The target is the RNA-directed DNA polymerase from mobile element jockey of Plakobranchus ocellatus, possibly a single domain of it.

Target sequence: MATARTGVRNLLLYALDVAVLLIRNGTRFSEIDLKTGLHAAAATINLEKTLTVCSLYLPPNSQVSKLSLAELFEQLPKPFLVLGDFNAHSPAWGDSRRDGRGRMLEEFIAENDFILLNS

Starting minibinder sequence: MRFYFLGADTPAIVKNEEFTLEELAAIVSELVYPLTIKGDLTDEEIKKKVAQLEADGFDIEFYDEDDNEITLEEFLELRREARA

A model of the two together, with the target as the first chain:
């Protein structure tokens, strides 16, 4: 079974946008079956200690609410790391401008005591 | 390594009490790769992305809906048919 399947197996043939999580060969992991309408894929990586990693794609013109994000993040065992393409702009992660999604994500991060890795 | 998800529009959101930031950065750069496959990518863009990922140590395999292993070219053909 292929390493390319280490995320979302059934979406490789679709013409739709898909979030994928690739995991380097030889790394132990367990896939998480997410219940979400968001484009996301997650797995728990089994190192000496475990880490949940989630790839998340937020399309540029989609409406994304704090509630939908909270419902996704609640499914992730701690500790976790969520990354991907959020199509969100904020000085908090190095953009010169802030858009509505950027403000919403800043609020979401602060409200949940999350940390930005790339601030 | 070039990492398009670590750019200005791609926050990395963490809830963490067990890893140092240096450890997390190493995991992101060496072990895991978040990827968006956009539906509007051309065949050439997909070929280039696959080649880049294989050069970076990922073994990329393609499958049809019946879980039979297929070639990249067969995958691209099926994708074009699904978009028609």
């Amino acid at each position: 079974m292929a390493t390319a399947r280490t995320g979302v197996r059934n979406l490789l043939l679709y013409a739709l946008d898909v979030a994928v999580l690739l995991i380097r060969n030889g790394t132990r992991f367990s896939e998480i079956d997410l219940k979400t309408g968001l484009h996301a894929a997650a797995a728990t990586i089994n190192l000496e200690k475990t880490l949940t990693v989630c790839s998340l794609y937020l399309p540029p013109n989609s409406q994304v609410s704090k509630l939908s994000l909270a419902e996704l993040f609640e499914q992730l065992p701690k500790p976790f790391l969520v990354l991907g393409d959020f199509n969100a702009h904020s000085p908090a992660w190095g953009d010169s401008r802030r858009d509505g999604r950027g403000r919403m994500l800043e609020e979401f991060i602060a409200e949940n005591d999350f940390i930005l890795l790339n601030s | 390594m070039r990492f398009y998800f670590l750019g200005a529009d791609t926050p990395a959101i963490v809830k963490n009490e067990e890893f140092t930031l240096e450890e997390l950065a190493a995991i992101v750069s060496e072990l895991v790769y978040p990827l968006t496959i956009k539906g509007d990518l051309t065949d050439e863009e997909i070929k280039k992305k696959v080649a880049q990922l294989e050069a970076d140590g990922f073994d990329i395999e393609f499958y049809d809906e019946d879980d039979n292993e297929i070639t990249l070219e067969e995958f691209l053909e099926l994708r074009r048919e699904a978009r028609a």

All structures and binding effects described here are computed, and none has been measured.

## Mutant 1

The starting binder is the first reference. What happens with I13Q/P34L, in its first and second strands?

Result: The mutant ranks worse and cannot be placed reliably on the target. In the reference, binder Ile13 sits among target Phe73, Phe86, Ile109 and Phe114, while binder Pro34 rests against target Ser55 and Leu83. Polar glutamine probably suits that hydrophobic pocket poorly, though either mutation could be responsible.

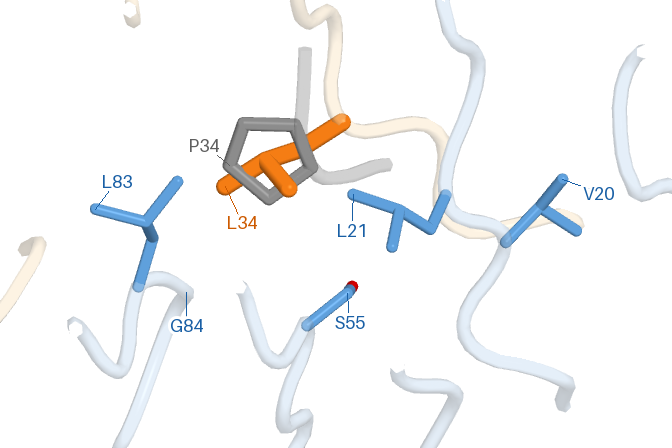
P34L is shown near target Ser55 and Leu83, with the old side chain gray, the new one orange and target residues blue. Throughout, dashed lines are the polar contacts of just the one model drawn; the description keeps to bonds found in a majority of the models.

## Mutant 2

How does P11G/A25T/Y63V, spanning the first strand, first helix and a loop, compare?

Result: Predicted binding is about unchanged. Binder Pro11 lay against target Phe86 and Trp93, whereas glycine only grazes that area. Val63 gives up tyrosine's contact with target Arg5, and position 25 has no steady partner either way. A new contact between binder Leu35 and target Leu22 may offset the losses.

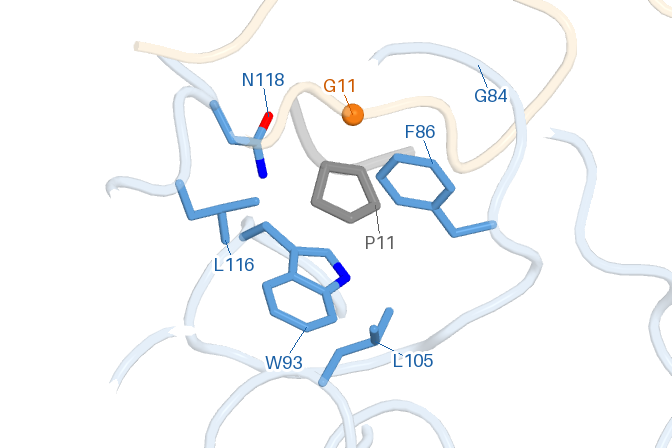
P11G is shown with target Gly84, Phe86 and Trp93.

## Mutant 3

What does M1L/I13F, at the N-terminus and in the first strand, do?

Result: It ranks level with the reference. Binder Phe13 keeps the backbone hydrogen bond to target Val82 and stays in the pocket, adding contacts with Val82, Leu105 and Leu116 but losing Phe114. The pocket appears to accept a larger hydrophobic group without rewarding it. Position 1 stays clear of the target.

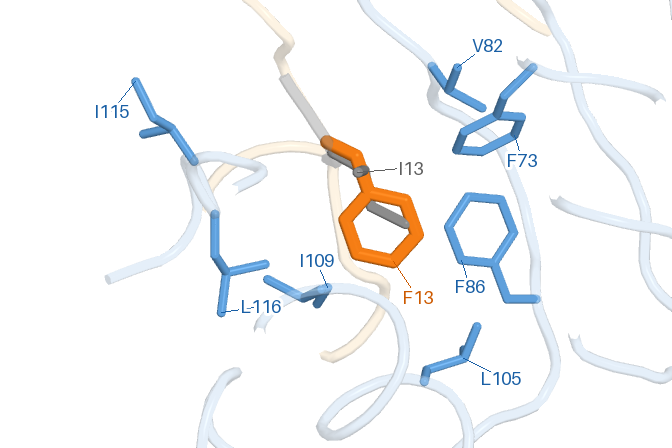
I13F is shown among target Phe73, Phe86, Leu105 and Ile109.

## Mutant 4

L31F/L35F puts aromatic rings in the first helix and second strand. What follows?

Result: The modelled interface holds steady. Binder Phe31 still meets target Leu47 and adds Thr27, while binder Phe35 lies against target Val20 and Leu22. Both keep their backbone hydrogen bonds, to target Arg24 and Val20 respectively. The rings fit, but their extra contacts bring no evident gain.

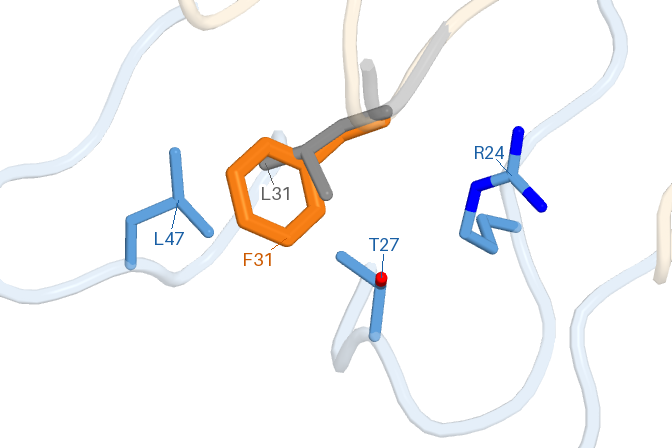
L31F is shown beside target Arg24, Thr27 and Leu47.

## Mutant 5

How does F5T/T36W/R83K, in a loop, the second strand and the third helix, fare?

Result: The prediction hardly moves. Binder Trp36 touches target Tyr57 just as threonine did, so its bulk finds no new partner. Binder residue 83 stays positive and shifts from target Ala15 to Leu16. Position 5 lacks a steady contact before and after.

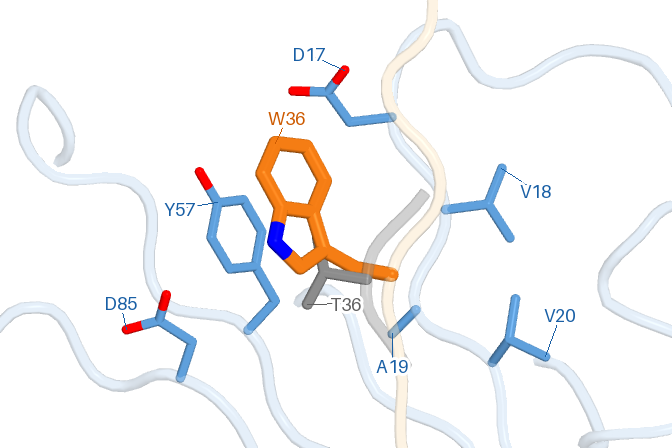
T36W is shown near target Val20, Tyr57 and Asp85.

## Mutant 6

What comes of rewriting three consecutive loop residues with G57D/F58I/D59L?

Result: The mutant ranks about the same. Binder Phe58 lay against target Leu22, Ile23 and Arg24, but isoleucine meets Ala4 instead. Binder Leu59 contacts target Thr3 and pairs its backbone with Ala4, while binder Asp57 makes only glancing contact. The loop seems to trade one foothold for another on the target's N-terminus.

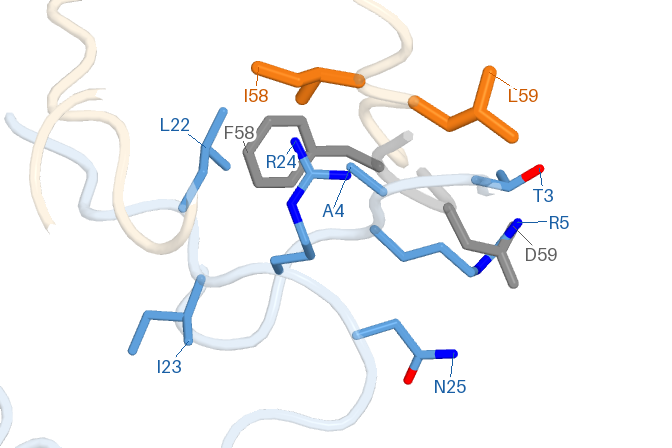
F58I and D59L are shown with target Thr3, Ala4, Leu22 and Arg24.

## Mutant 7

What if two first-helix mutations accompany F58I, giving L21F/A25G/F58I?

Result: Again, predicted binding is similar. Binder Phe21 reaches target Ile115 and Leu117, where leucine only brushed Leu117. Binder Ile58 loses the ring's firm contacts, and Gly25 has no steady partner. A gain and a loss may cancel, or both may matter little.

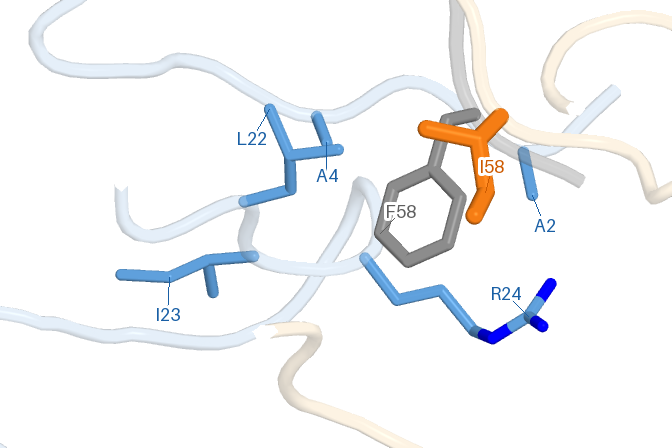
F58I is shown near target Ala4, Leu22 and Arg24.

## Mutant 8

How does V14L/N16M/D59E, in the first strand and two loops, compare?

Result: It is predicted to weaken binding, and its position on the target is uncertain. In the reference, binder Val14 pairs its backbone with target Ile115 and touches Leu117. Binder Asn16 meets target Pro79, and binder Asp59 hydrogen-bonds through its backbone to target Thr3. Leucine might crowd the strand pairing, but all three side chains grow, so the cause is unresolved.

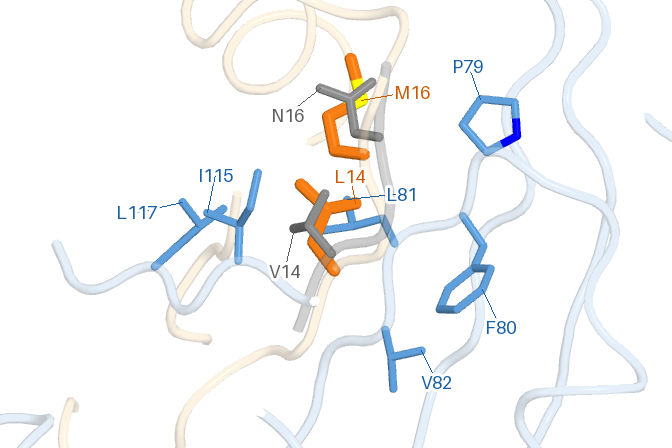
V14L and N16M are shown with target Pro79, Ile115 and Leu117.

## Mutant 9

What is the effect of E18R/E61Q/L78V, in two loops and the third helix?

Result: The ranking is essentially unchanged. Despite the charge reversal, binder Arg18 keeps its contact with target Pro79 and its hydrogen bond to Lys49, which uses the binder's backbone. Position 61 remains peripheral, and the shorter binder Val78 lets go of target Leu13 at no apparent net cost.

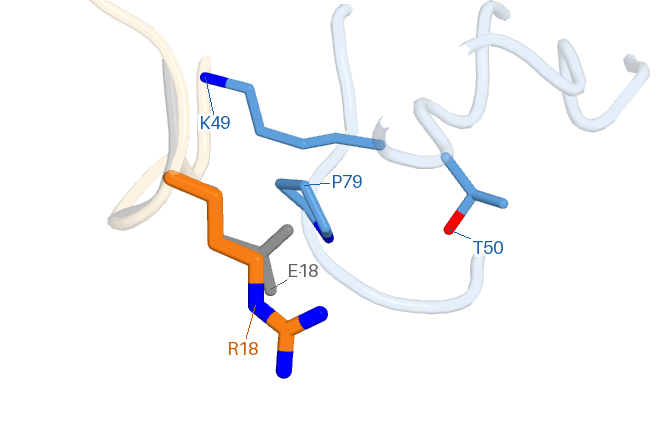
E18R is shown beside target Lys49, Thr50 and Pro79.

## Mutant 10

How does E17R/E18Q/L35F, in a loop and the second strand, turn out?

Result: It comes out behind in the prediction, with no trustworthy bound arrangement. Binder Glu17 had no steady target contact, position 18 has already accepted arginine, and L35F was tolerated in mutant 4. The old contacts do not explain this setback.

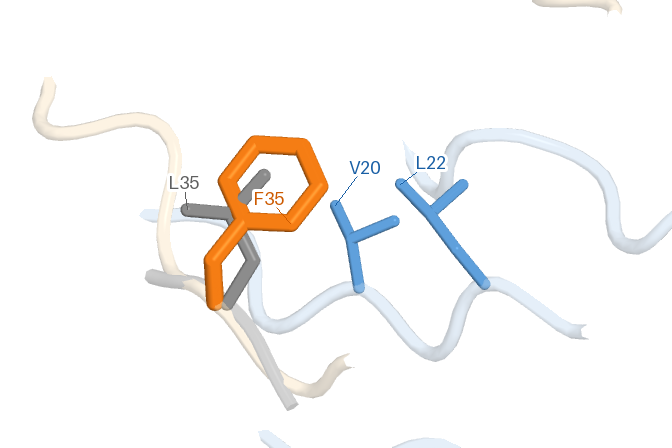
L35F is shown with target Val20 and Leu22.

## Mutant 11

What happens when F58Q/D67N places amides at two loop positions?

Result: The mutant is predicted to bind more weakly, and no dependable complex emerges. It removes both the binder ring lying against target Leu22, Ile23 and Arg24 and the charge behind binder Asp67's salt bridges to target Arg5 and Arg9. Since Ile58 was tolerated, polarity at 58 or the lost charge is a likelier cause than the missing ring alone.

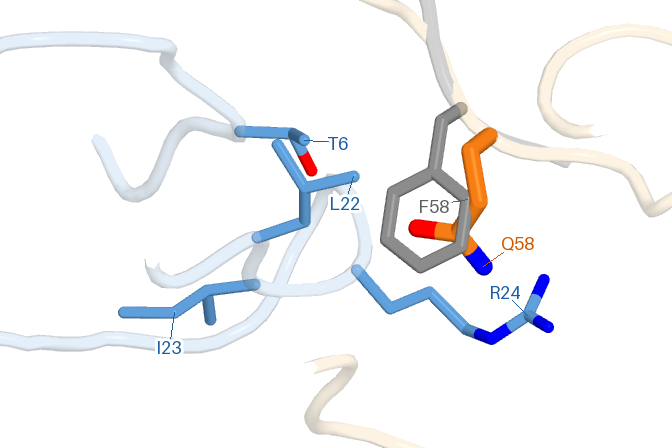
F58Q is shown near target Leu22, Ile23 and Arg24.

## Mutant 12

What does V14A/E65K, in the first strand and a loop, do?

Result: It is predicted to strengthen binding and becomes the reference. Binder Ala14 keeps the backbone pairing with target Ile115 and the Leu117 contact, and adds Leu81. Binder Lys65 leaves target Leu13 and only skims Leu11. A small residue at 14 may let the strand settle better, consistent with the setback involving Leu14, although E65K could also contribute.

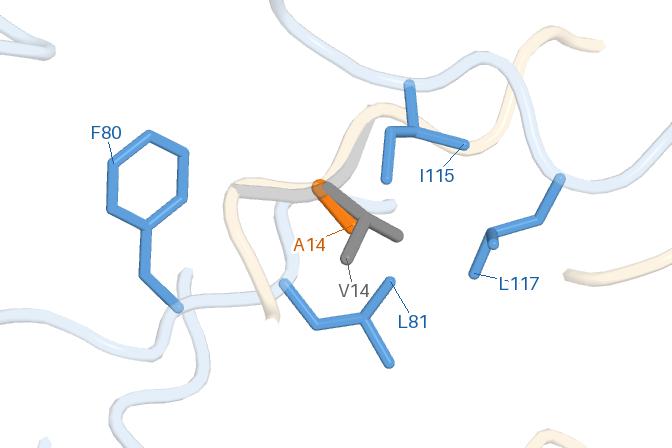
V14A is shown with target Leu81, Ile115 and Leu117.

## Mutant 13

How does Y4K/P11L/F75Y/A82L, in a loop, the first strand and the third helix, compare with this reference?

Result: The modelled interface improves, and all four mutations carry forward. Unlike proline, binder Leu11 has a backbone NH to donate, and it gains a hydrogen bond to target Gly84 while still touching Phe86 and Trp93. Binder Tyr75 now meets target Leu11 and Leu12, and binder Leu82 reaches target Leu16. Together these gains may outweigh binder Lys4's approach to the like-charged target Arg24.

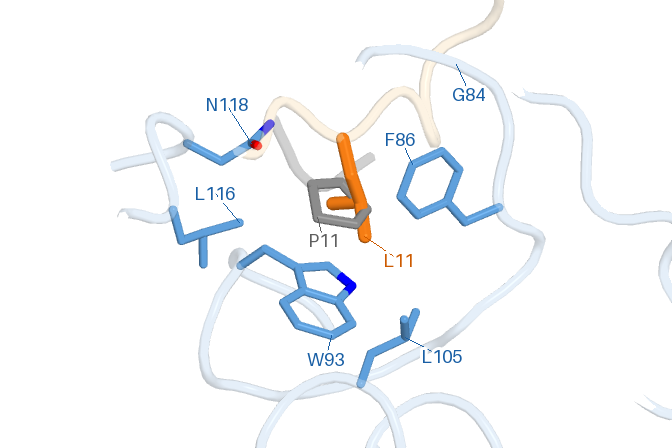
P11L is shown beside target Gly84, Phe86 and Trp93.

## Mutant 14

What follows from V28A/G39E/F62Y, in the first helix and two loops?

Result: It ranks better and takes over as the reference. Binder Glu39 keeps the backbone hydrogen bond to target Asp17 and adds contact with Leu16, though it brings two negative charges close. Positions 28 and 62 have little or no target contact before or after. Elsewhere, binder Glu30 and Gly57 gain backbone hydrogen bonds to target Arg24 and Asn25 respectively, so the benefit may be indirect.

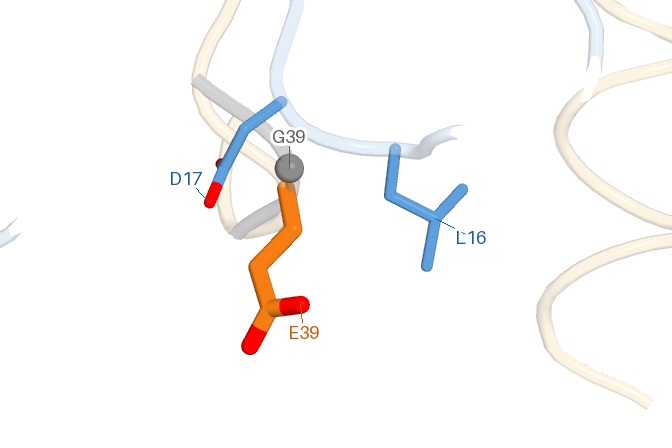
G39E is shown with target Leu16 and Asp17.

## Mutant 15

How does D9G/T10S, in the loop before the first strand, fare?

Result: Predicted binding stays much the same, so the reference stands. Binder Gly9 forms backbone hydrogen bonds with target Phe86 and Asn87, where aspartate made only light contact. Binder Ser10 keeps the bond to target Asn118 but loses threonine's contact with Gly84, perhaps offsetting that gain.

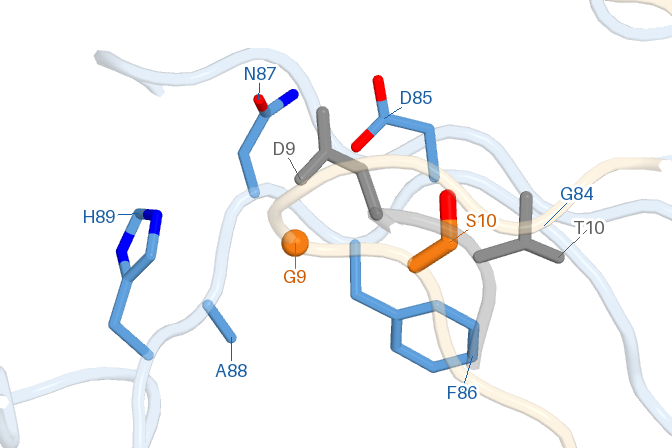
D9G and T10S are shown near target Gly84, Phe86 and Asn87.

## Mutant 16

What happens with K15E/E18Y/L35F/L82V, spread over both strands, a loop and the third helix?

Result: The modelled interface deteriorates sharply. Binder Glu15 keeps lysine's contacts and even gains a salt bridge to target Lys78, and binder Tyr18 keeps glutamate's contacts. However, binder Phe35 loses target Leu22, binder Val82 loses target Tyr14 and Ala15, and binder Arg79 releases target Leu16. These losses may contribute, but no single mutation can be blamed.

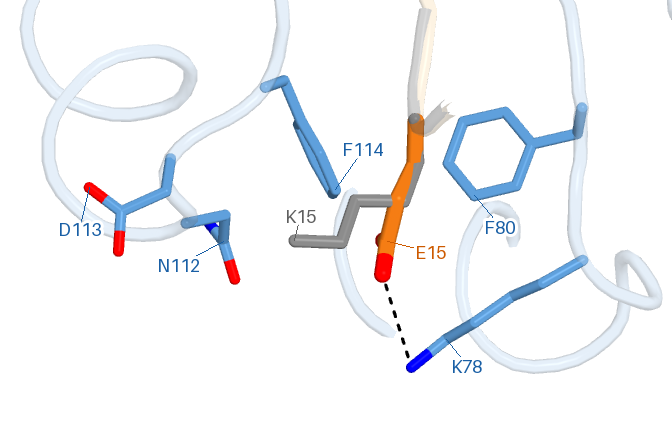
K15E is shown with target Lys78, Phe80, Asp113 and Phe114.

## Mutant 17

What is the effect of F3I/A8P/L21I, in the N-terminal loop and first helix?

Result: It ties with the reference in the prediction. Binder Ile3 takes over phenylalanine's contact with target Leu117, binder Ile21 skims that residue as leucine did, and position 8 still has no steady partner. A ring seems unnecessary at position 3.

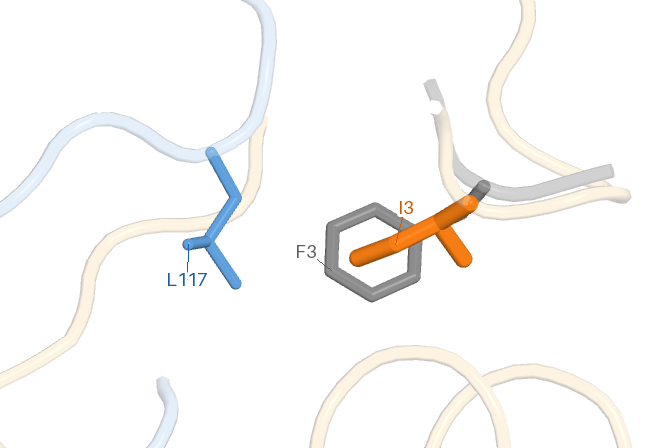
F3I is shown beside target Leu117.

## Mutant 18

How does A25R/D59S, in the first helix and a loop, compare?

Result: The ranking barely shifts, and neither mutation is kept. Binder Arg25 reaches what alanine could not, hydrogen-bonding to the backbone of target Leu117 and Ser119. Binder Ser59 keeps the hydrogen bonds to target Asn25 but loses aspartate's packing there. Other losses, including binder Ile13's contact with target Phe73, may cancel the new bonds.

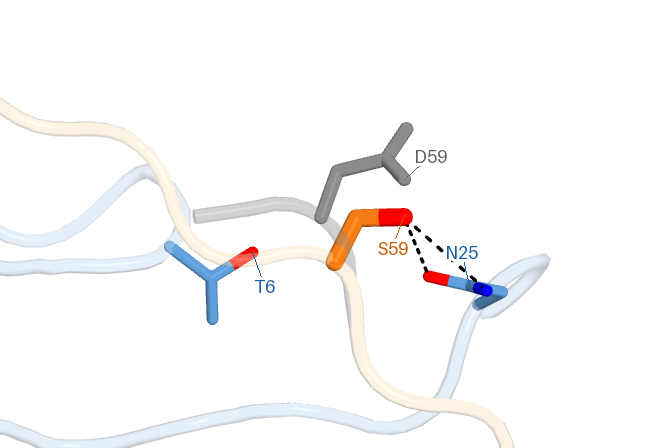
D59S is shown with target Thr6 and Asn25.

## The final design

The best design is mutant 14, which ranks far better than the start in the prediction and has a confidently modelled interface. It carries Y4K/P11L/V14A/V28A/G39E/F62Y/E65K/F75Y/A82L.

Final sequence: MRFKFLGADTLAIAKNEEFTLEELAAIASELVYPLTIKEDLTDEEIKKKVAQLEADGFDIEYYDKDDNEITLEEYLELRRELRA

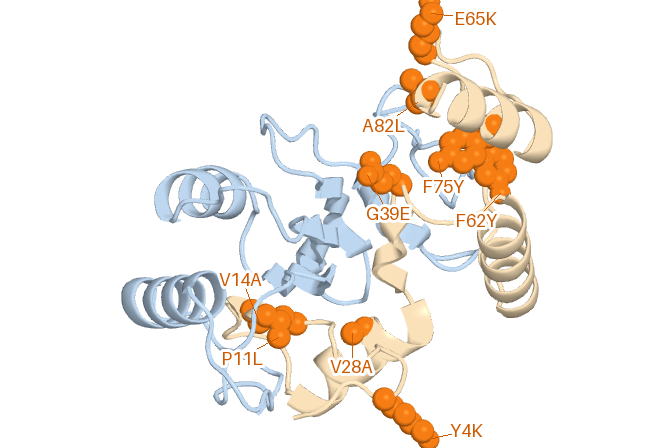
The final complex shows the target in pale blue and the binder in pale orange, with side chains that differ from the start as orange spheres.

## What this target wants

The predictions favor a binder whose two strands pair with the target's backbone. Binder residues 11–15 bond to target Gly84, Val82 and Phe80 on one side and Leu117 and Ile115 on the other. Binder residues 33, 35 and 37 bond to target Leu22, Val20 and Val18.

In the first strand, they favor leucine at 11 against target Phe86 and Trp93, isoleucine or phenylalanine at 13 in the hydrophobic pocket, and a small side chain at 14. Elsewhere, the best model uses binder Phe19, Leu24, Ile27 and Leu31 to cover target Leu47 and Leu51, and binder Leu35 and Phe58 against target Leu22. Binder Tyr75, Arg79 and Leu82 hold the target's loop around Leu13 to Leu16.

Polar residues at binder positions 13 or 58, leucine at 14, glutamate at 15 and valine at 82 all appear in mutants predicted to bind more weakly. They are best treated with caution, although none was tested alone. Extra bulk at 31 or 36 brings no evident predicted benefit, and a new salt bridge or hydrogen bond does not by itself ensure a better ranking.